# Designing a minibinder for UPF0102 protein J4F98_04005

How can a small helical protein grip a surface where charged side chains, oily ones and exposed backbone lie close together? Covering nonpolar atoms is rewarding, but any polar group stripped of its water needs a new partner. This is the problem posed by a site on J4F98_04005, a UPF0102 protein from Acidobacteriota.

The target, possibly one domain of the full protein: MSGAEAEQAAADLLRKSGHRIVGRNVDTVGGELDLITMDGDTLCFVEVKARFDPRFGGAAAAVDRRKRSRLVRAAEAYLSDPDRTPLRLGPCRFDVVAATWQPELGEWRFTHYPDAFTVDDTGRRSWL

The starting binder, 86 residues long: MLKKIGEEVKEAIKKGEPNYKGPPEEREAAVVAIDNYIKFVETQKDKKALEERLKLLERLKKLGKPPAGAELIDALIEAIKEKLKK

Modelled complex:
């Protein structure tokens, strides 16, 4: 399954869960963001983890520390655009959607992990 | 006053006016964010929740880059301060 197929499936999953899709494959000076959604009043930066293999760690290991820092940087860059000021009014969070192959069913299973990590304690300049 | 400013900003965003360019999906999300925030200010009674949001708004204003919608941020700050006076 390609990364593009995984991202489409993640978008579909989140849309069915009540998320509004805000952006897909958004490039910023701080890096690329896979999905940006709204879950109620919360802006979600969603990392899609294709071909997740639980044998090498649980879902908690889906996004390592270096990737977390890159995602925070990209999110800051995304929100730095003056045209996006209203999106900065509410809370935001970082989510993961992980794709795991299910051999018994012959299909991919997508699992949504809301609030998978936070910005706090990164030592970065203030988040917004 | 807050509702009126909110409606004006939302309408500008929907029209894609110069300071609110972006894909339709982002503009729709921005309108939703404004609606949610105004509703929060109008209905929230928890002083701690109001104080936390006020701190966020004041930090946002202090970053020194008041974009399109700066009047909305000011109006939100004032509305929260009025609720906290009670």
């Amino acid at each position: 399954m390609s990364g593009a197929e995984a991202e489409q499936a993640a978008a579909d999953l989140l849309r069915k869960s009540g998320h509004r899709i805000v952006g897909r494959n958004v490039d910023t000076v701080g890096g690329e963001l896979d999905l940006i959604t709204m879950d109620g009043d919360t802006l979600c930066f969603v990392e899609v983890k294709a071909r997740f293999d639980p044998r090498f760690g649980g879902a908690a290991a889906a996004v390592d520390r270096r990737k977390r820092s890159r995602l925070v940087r990209a999110a800051e860059a995304y929100l730095s655009d003056p045209d996006r000021t209203p999106l900065r009014l509410g809370p935001c969070r970082f989510d993961v959607v992980a794709a795991t192959w299910q051999p018994e069913l012959g299909e991919w299973r997508f699992t949504h992990y809301p609030d998978a990590f936070t910005v706090d304690d990164t030592g970065r300049r203030s988040w917004l | 006053m807050l509702k009126k400013i909110g409606e004006e900003v939302k309408e500008a965003i929907k029209k894609g006016e110069p300071n609110y360019k972006g894909p339709p999906e982002e503009r729709e999300a921005a309108v939703v964010a404004i609606d949610n925030y105004i509703k929060f200010v109008e209905t929230q009674k928890d002083k701690k929740a109001l104080e936390e949001r006020l701190k966020l708004l004041e930090r946002l204003k202090k970053l020194g880059k008041p974009p399109a919608g700066a009047e909305l941020i000011d109006a939100l700050i004032e509305a929260i301060k009025e609720k906290l006076k009670k």

All structures and outcomes here are computed, so experiments might tell a different story. Each candidate makes replacements in the best binder design so far, and these are carried forward only if the candidate improves on it.

## Candidate 1

Problem: What happens with Glu28 to His in helix 2 and Leu72 to Arg in helix 4?

Solution: This candidate is less likely to bind, by the model. Glu28 forms a salt bridge with target Arg20, whereas the usually neutral His only rests against it. Arg72 loses leucine's faint touch on target Leu89, and binder Asn36 loses its hydrogen bond to the backbone of target Gly40. Either replacement could be responsible.

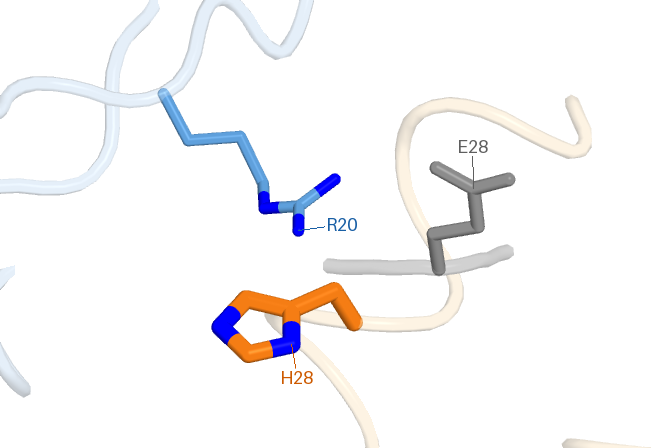
Glu28 to His beside target Arg20, with the old side chain gray, the new one orange and target residues blue. These views use one predicted model apiece and draw its polar contacts as dashes; the text follows the consensus of the predictions, so the two can differ.

## Candidate 2

Problem: What follows from Val32 to Ala and Asn36 to Pro, both in helix 2?

Solution: The model finds binding about as likely as before. Ala32 settles against target Arg20, which valine only grazes. Pro36 still touches target Asp41 but cannot donate asparagine's hydrogen bond to target Gly40. Binder Glu28 also loses its salt bridge, so these polar links seem dispensable, or new packing offsets their loss.

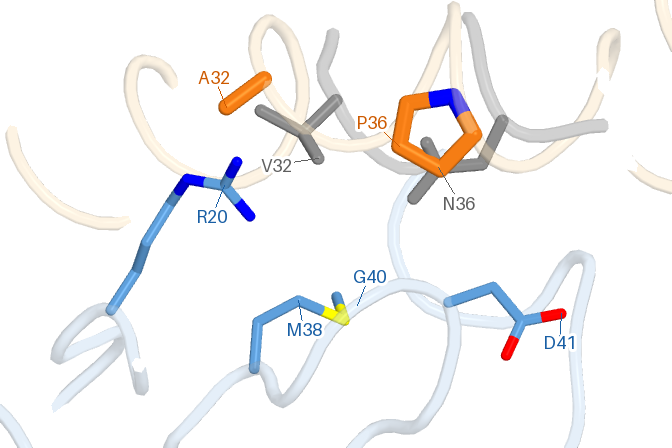
Asn36 to Pro and Val32 to Ala near target Arg20, Met38, Gly40 and Asp41.

## Candidate 3

Problem: How does the binder fare with Asn19 to Ile in a loop and Glu26 to Lys in helix 2?

Solution: It is far less likely to bind, by the model, and has no reliable placement. Asn19 only brushes target Asp83, but Glu26 hydrogen-bonds to target Tyr78 and forms a salt bridge with target Arg84. Lysine would face that arginine with a like charge, a plausible cause of the decline.

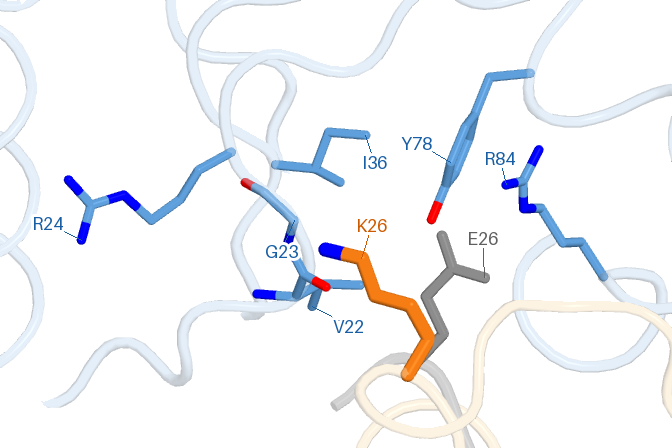
Glu26 to Lys, overlaid on the earlier design's pose, near target Val22, Tyr78 and Arg84.

## Candidate 4

Problem: What comes of Tyr20 to Trp in the loop and Ala29 to Met in helix 2?

Solution: Predicted binding becomes much less likely, and the pose is uncertain. Tyr20 skims target Asp83 and Pro86, while Ala29 sits against target Val22. Both replacements add bulk, and methionine may need more room than alanine's close fit allows.

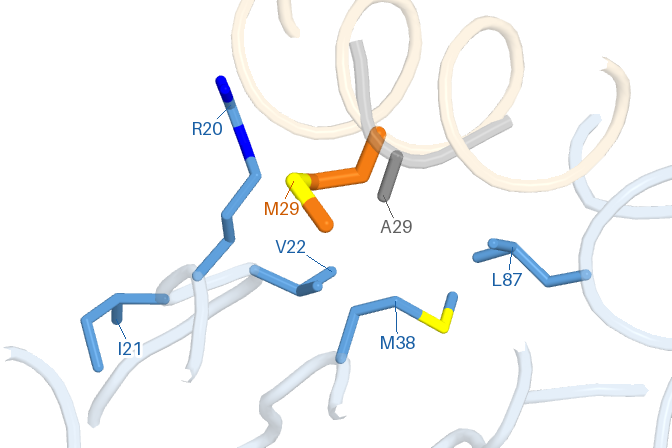
Ala29 to Met near target Arg20, Val22 and Met38.

## Candidate 5

Problem: What is the effect of Glu26 to Tyr and Thr43 to Ser, both in helix 2?

Solution: By the model, the candidate is less likely to bind, and its position is in doubt. Thr43 has no lasting target contact, so suspicion falls on position 26. Tyrosine can form hydrogen bonds but lacks the negative charge that pairs with target Arg84.

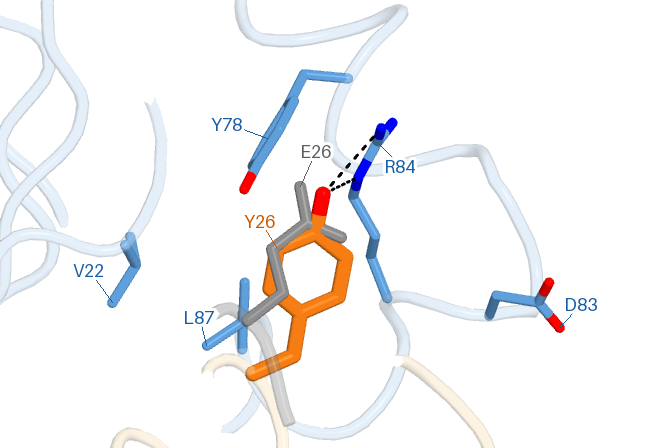
Glu26 to Tyr near target Val22, Tyr78 and Arg84.

## Candidate 6

Problem: What if Glu26 to Tyr comes with Arg59 to Glu in helix 3?

Solution: The modelled chance of binding drops sharply, with no trustworthy pose. Tyrosine again removes the charge partner of target Arg84. Arg59 makes only glancing contact with target Leu128, so the contacts do not explain why this pair fares worse than candidate 5.

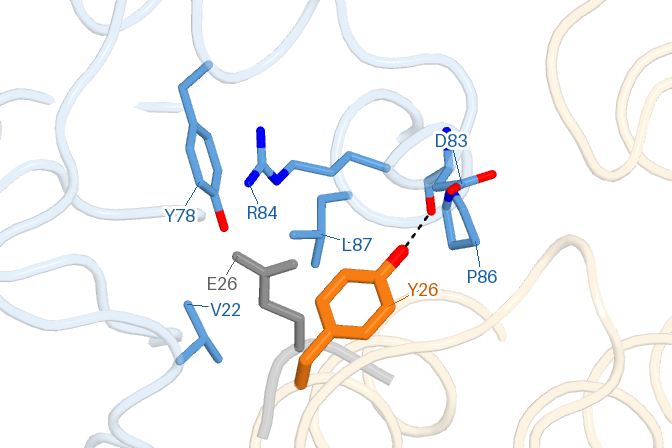
Glu26 to Tyr among target Tyr78, Asp83, Arg84 and Pro86.

## Candidate 7

Problem: How does Glu26 to Lys fare alongside Leu72 to Val in helix 4?

Solution: Binding is far less likely, by the model, which cannot settle on a pose. Valine shortens a side chain that hardly reaches target Leu89. The charge reversal beside target Arg84, shared with candidate 3, is the more probable cause.

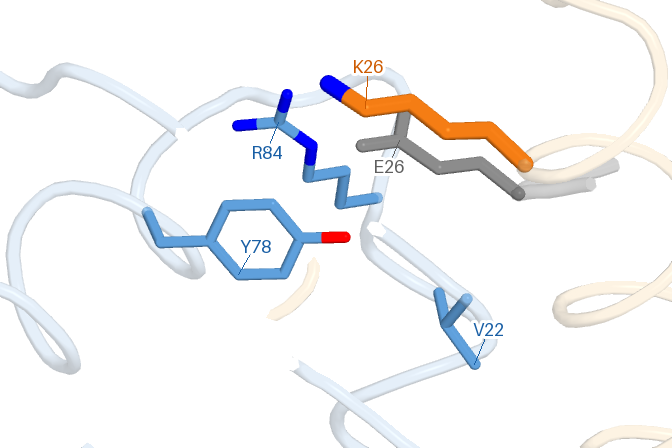
Glu26 to Lys, overlaid on the earlier pose, near target Val22, Tyr78 and Arg84.

## Candidate 8

Problem: What do Glu26 to Arg and Tyr37 to Phe do in helix 2?

Solution: They leave the candidate much less likely to bind, by the model, and its docking unresolved. Tyr37 lies against target Leu89 and Gly90, and phenylalanine keeps the ring while dropping the hydroxyl. Arg26 looks more disruptive, since it would bring positive charge toward target Arg84.

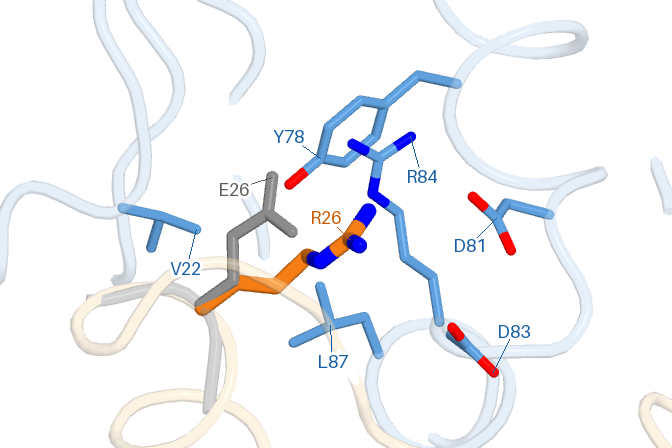
Glu26 to Arg, overlaid on the earlier pose, near target Tyr78, Asp81 and Arg84.

## Candidate 9

Problem: What results from Ala29 to Trp and Val32 to Ser in helix 2?

Solution: The predicted likelihood of binding falls steeply, and no dependable pose emerges. Val32 only grazes target Arg20 and tolerates shrinking in candidate 2. Tryptophan, like methionine before it, may be too large for the space where Ala29 meets target Val22.

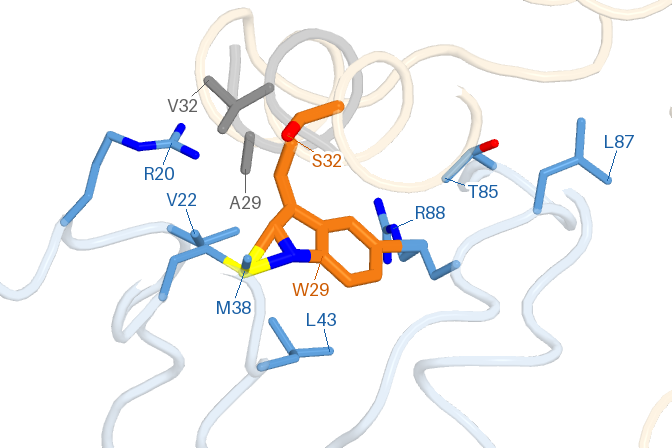
Ala29 to Trp and Val32 to Ser near target Arg20, Val22, Met38 and Leu87.

## Candidate 10

Problem: What happens when Glu26 to Arg is paired with Tyr37 to Leu?

Solution: This candidate is far less likely to bind, by the model, and cannot be placed with confidence. Leucine stays oily but removes the ring that covers target Leu89 and Gly90. With the charge facing target Arg84 also reversed, the ring's own value remains unknown.

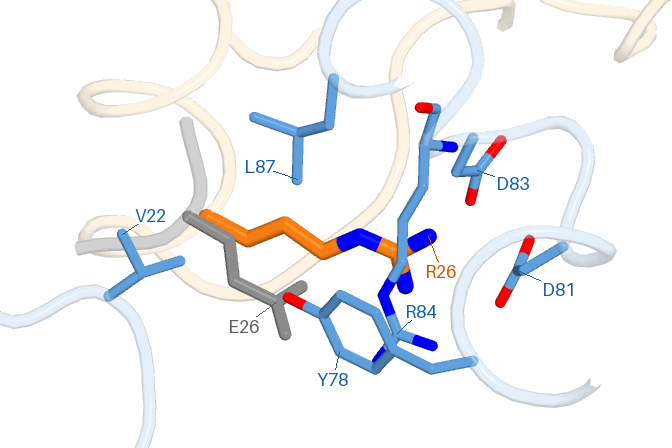
Glu26 to Arg, overlaid on the earlier pose, near target Tyr78, Asp83 and Arg84.

## Candidate 11

Problem: How do Glu25 to Val in helix 2 and Leu60 to Asp in helix 3 affect the binder?

Solution: The model judges binding less likely. Glu25 rests on target Val22, while the shorter valine only skims target Ile21 and Val22. Asp60 trades leucine's packing on target Arg88 and Leu89 for a salt bridge with that arginine. The new charge pair apparently does not repay the lost packing.

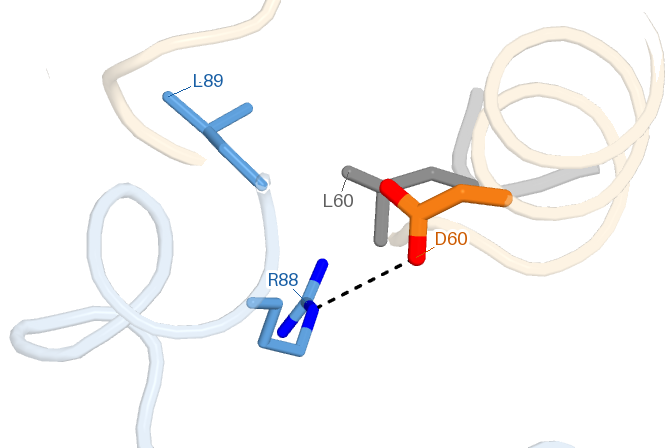
Leu60 to Asp beside target Arg88 and Leu89.

## Candidate 12

Problem: What comes of Tyr20 to Gln in the loop and Arg59 to His in helix 3?

Solution: The modelled chance of binding is essentially unchanged. Gln20 keeps a faint touch on target Asp83 but loses the one on Pro86. His59 lies against target Trp127, where arginine only brushes target Leu128. Both positions seem peripheral in this pose.

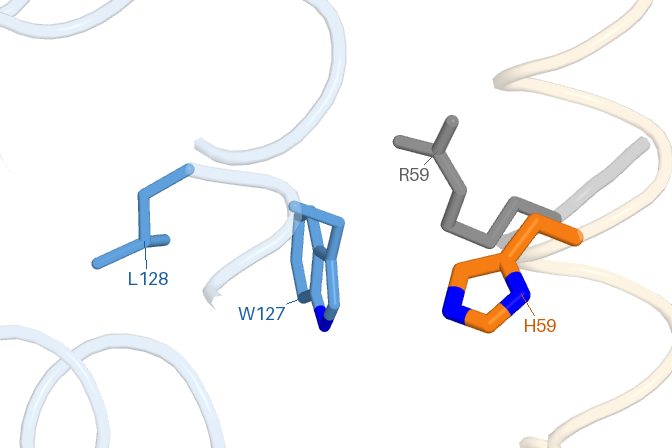
Arg59 to His beside target Trp127 and Leu128.

## Candidate 13

Problem: What follows from Ala30 to Lys in helix 2 and Lys65 to Arg in a loop?

Solution: This candidate is more likely to bind, by the model, and becomes the best design so far. Ala30 touches only target Pro86. Lysine's long chain lies along target Arg84, Pro86 and Leu87 and hydrogen-bonds to the backbone of Asp83. Arg65 reaches target Pro82, where Lys65 has no stable partner. Either or both may help, and both are carried forward.

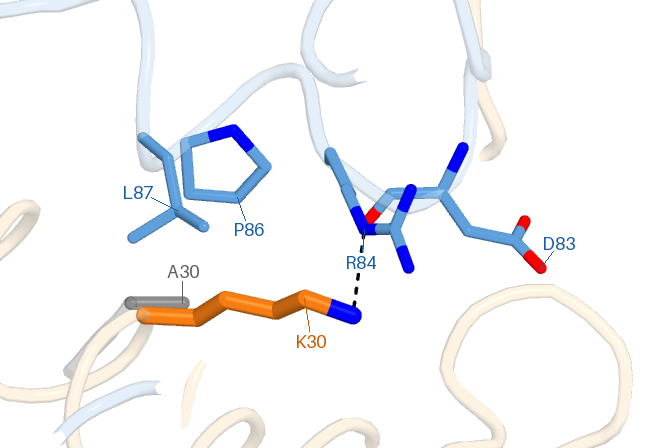
Ala30 to Lys near target Asp83, Arg84, Pro86 and Leu87.

## Candidate 14

Problem: How does this design respond to Glu26 to Leu in helix 2 and Pro67 to Arg in a loop?

Solution: It becomes much less likely to bind, by the model, with no clear pose. Leucine cannot reproduce glutamate's polar bonds to target Tyr78 and Arg84. Pro67 only grazes target Pro82 and Thr85, though losing its rigid ring could loosen the binder's loop.

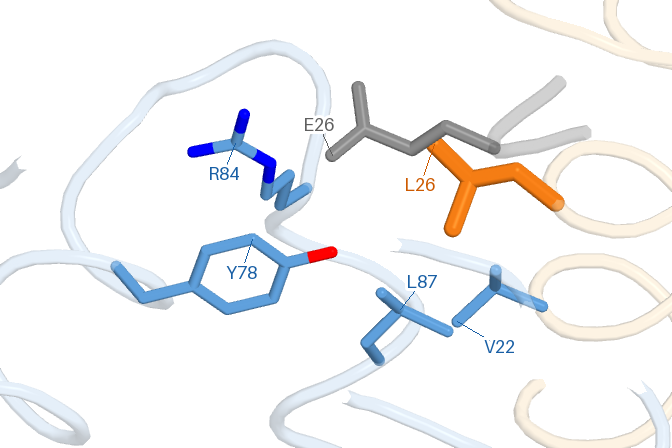
Glu26 to Leu near target Val22, Tyr78, Arg84 and Leu87.

## Candidate 15

Problem: What is the effect of Glu26 to Lys with Leu60 to Phe in helix 3?

Solution: Binding looks far less likely to the model, and the placement is unreliable. Phenylalanine enlarges the side chain resting on target Arg88. Its effect is hard to judge, because Lys26 again removes the acid that pairs with target Arg84.

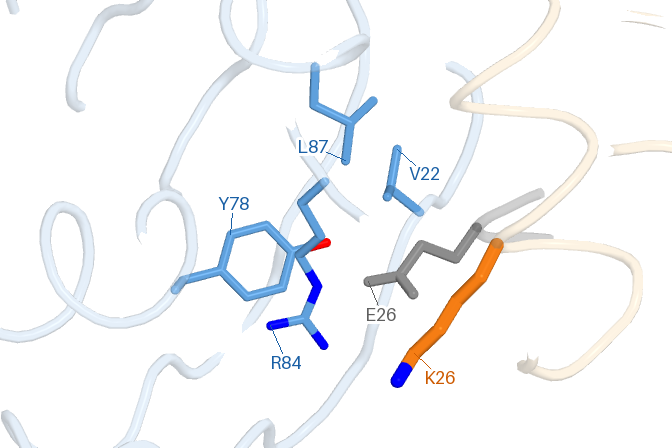
Glu26 to Lys, overlaid on the earlier pose, near target Tyr78, Arg84 and Leu87.

## Candidate 16

Problem: What happens with Lys14 to Arg in helix 1 and Val32 to Phe in helix 2?

Solution: The candidate is about as likely to bind as before, by the model, and is set aside. Neither residue at position 14 holds the target. Phe32 covers target Arg20 and Met38, as valine now does. Binder Glu25 gains a salt bridge to target Arg24 while binder Glu28 loses its own to target Arg20, perhaps an even trade.

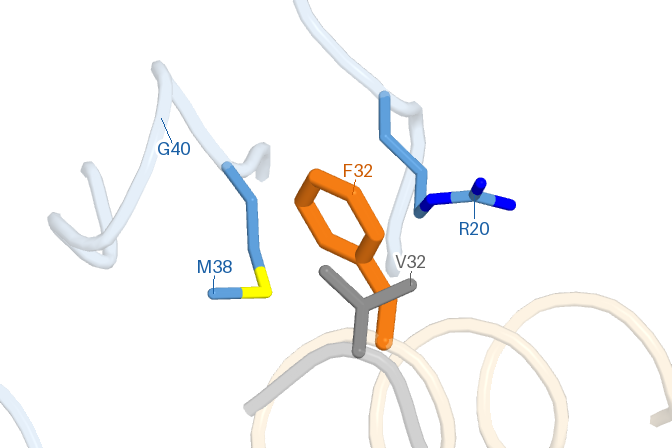
Val32 to Phe near target Arg20, Met38 and Gly40.

## Candidate 17

Problem: What do Glu25 to Tyr and Glu26 to Phe do in helix 2?

Solution: They make predicted binding far less likely and leave the pose undetermined. Glu25 only skims target Ile21 and Val22, but Glu26 bonds to target Tyr78 and Arg84. Bulky, uncharged rings probably suit this arginine-rich surface less well than acids do.

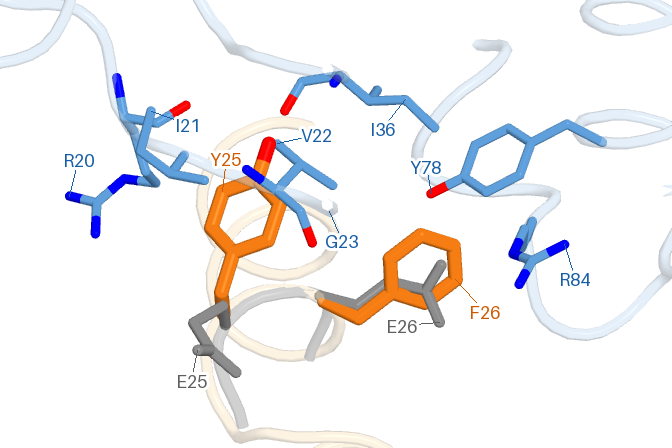
Glu26 to Phe and Glu25 to Tyr, overlaid on the earlier pose, near target Ile21, Val22, Tyr78 and Arg84.

## Candidate 18

Problem: What if Val32 to Phe comes with Ile73 to Arg in helix 4?

Solution: By the model, this candidate is far more likely to bind, and it becomes the best design so far. The pose shifts. Phe32 extends beyond target Arg20 and Met38 to Gly40. Ile73 only brushes target Thr85, whereas Arg73 lies against target Leu89, presumably using its hydrocarbon stem. Binder Glu25 gains a salt bridge to target Arg15, and the backbone of binder Asn19 hydrogen-bonds to target Thr85.

Notably, binder Glu26 lets go of target Tyr78 and Arg84, so those bonds are dispensable in this pose. Since Phe32 brings no net gain in candidate 16, Arg73 probably matters, alone or together with the ring. Both are kept.

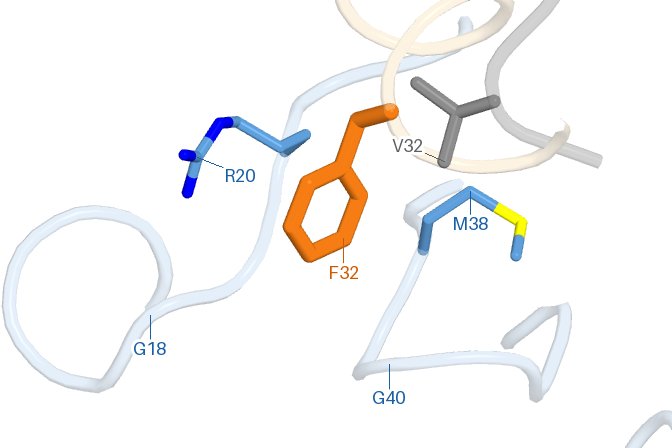
Val32 to Phe near target Gly18, Arg20, Met38 and Gly40.

## Candidate 19

Problem: What results from Arg53 to Trp in helix 3 and Leu72 to Tyr in helix 4?

Solution: The modelled chance of binding falls greatly, and no convincing pose remains. Arg53 touches target Gly90 and forms a salt bridge with target Asp41, which tryptophan cannot do. Leu72 now rests on target Leu89, where tyrosine may be too bulky. Either change could account for the loss.

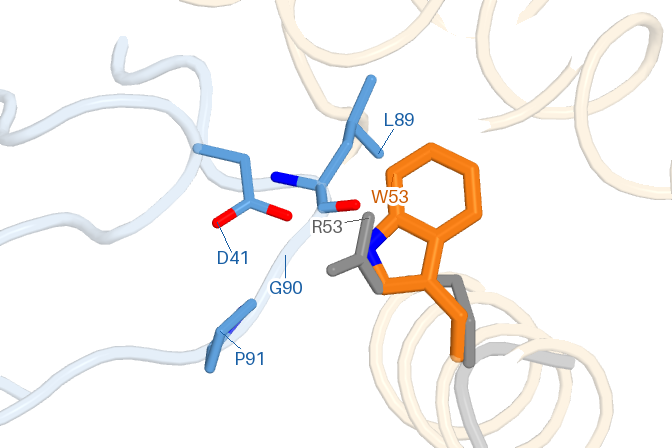
Arg53 to Trp, overlaid on the earlier pose, near target Asp41, Leu89, Gly90 and Pro91.

## The best design

Candidate 18 is the best overall, carrying Ala30 to Lys, Val32 to Phe, Lys65 to Arg and Ile73 to Arg. By the model, it is far more likely to bind than the starting design, and its interface is predicted with confidence.

Its sequence: MLKKIGEEVKEAIKKGEPNYKGPPEEREAKVFAIDNYIKFVETQKDKKALEERLKLLERLKKLGRPPAGAELRDALIEAIKEKLKK

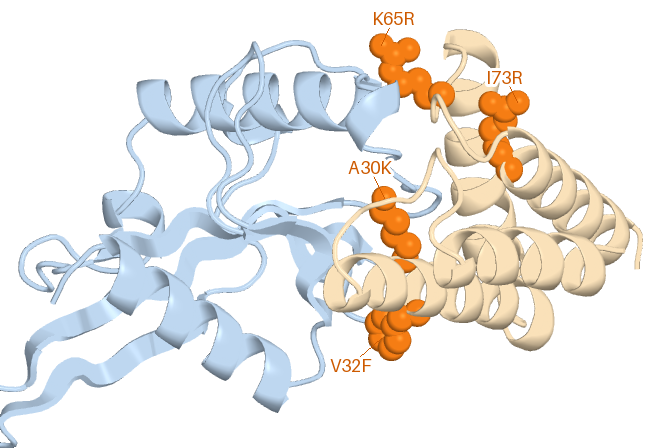
The whole complex, with the target pale blue, the binder pale orange and side chains that differ from the start as orange spheres.

## What this target wants

The predictions favor nonpolar cover for target Leu89, supplied by binder Tyr37, Leu57, Pro66, Leu72, Leu76 and Arg73. Binder Leu60, Leu63 and Arg65 similarly cover target Trp127. Along helix 2, they favor a small residue at position 29 against target Val22 and accommodate a ring at 32 over target Arg20, Met38 and Gly40.

Around this packing, the favored design matches charges: binder Glu25 with target Arg15 and Arg24, and binder Arg53 with target Asp41. It also supplies hydrogen-bonding side chains to the target's exposed backbone, with Lys30 reaching Arg84 and Thr85, and Tyr37 reaching Leu87 and Leu89.

The predictions argue for keeping binder Glu26, since every candidate replacing it fares worse, although all are tested before the pose shifts and it comes to rest on target Val22 and Gly23. They also discourage bulk at 29, an acid at 60, and large rings at 53 and 72. Every replacement comes with a second one, so these preferences for single positions remain inferences.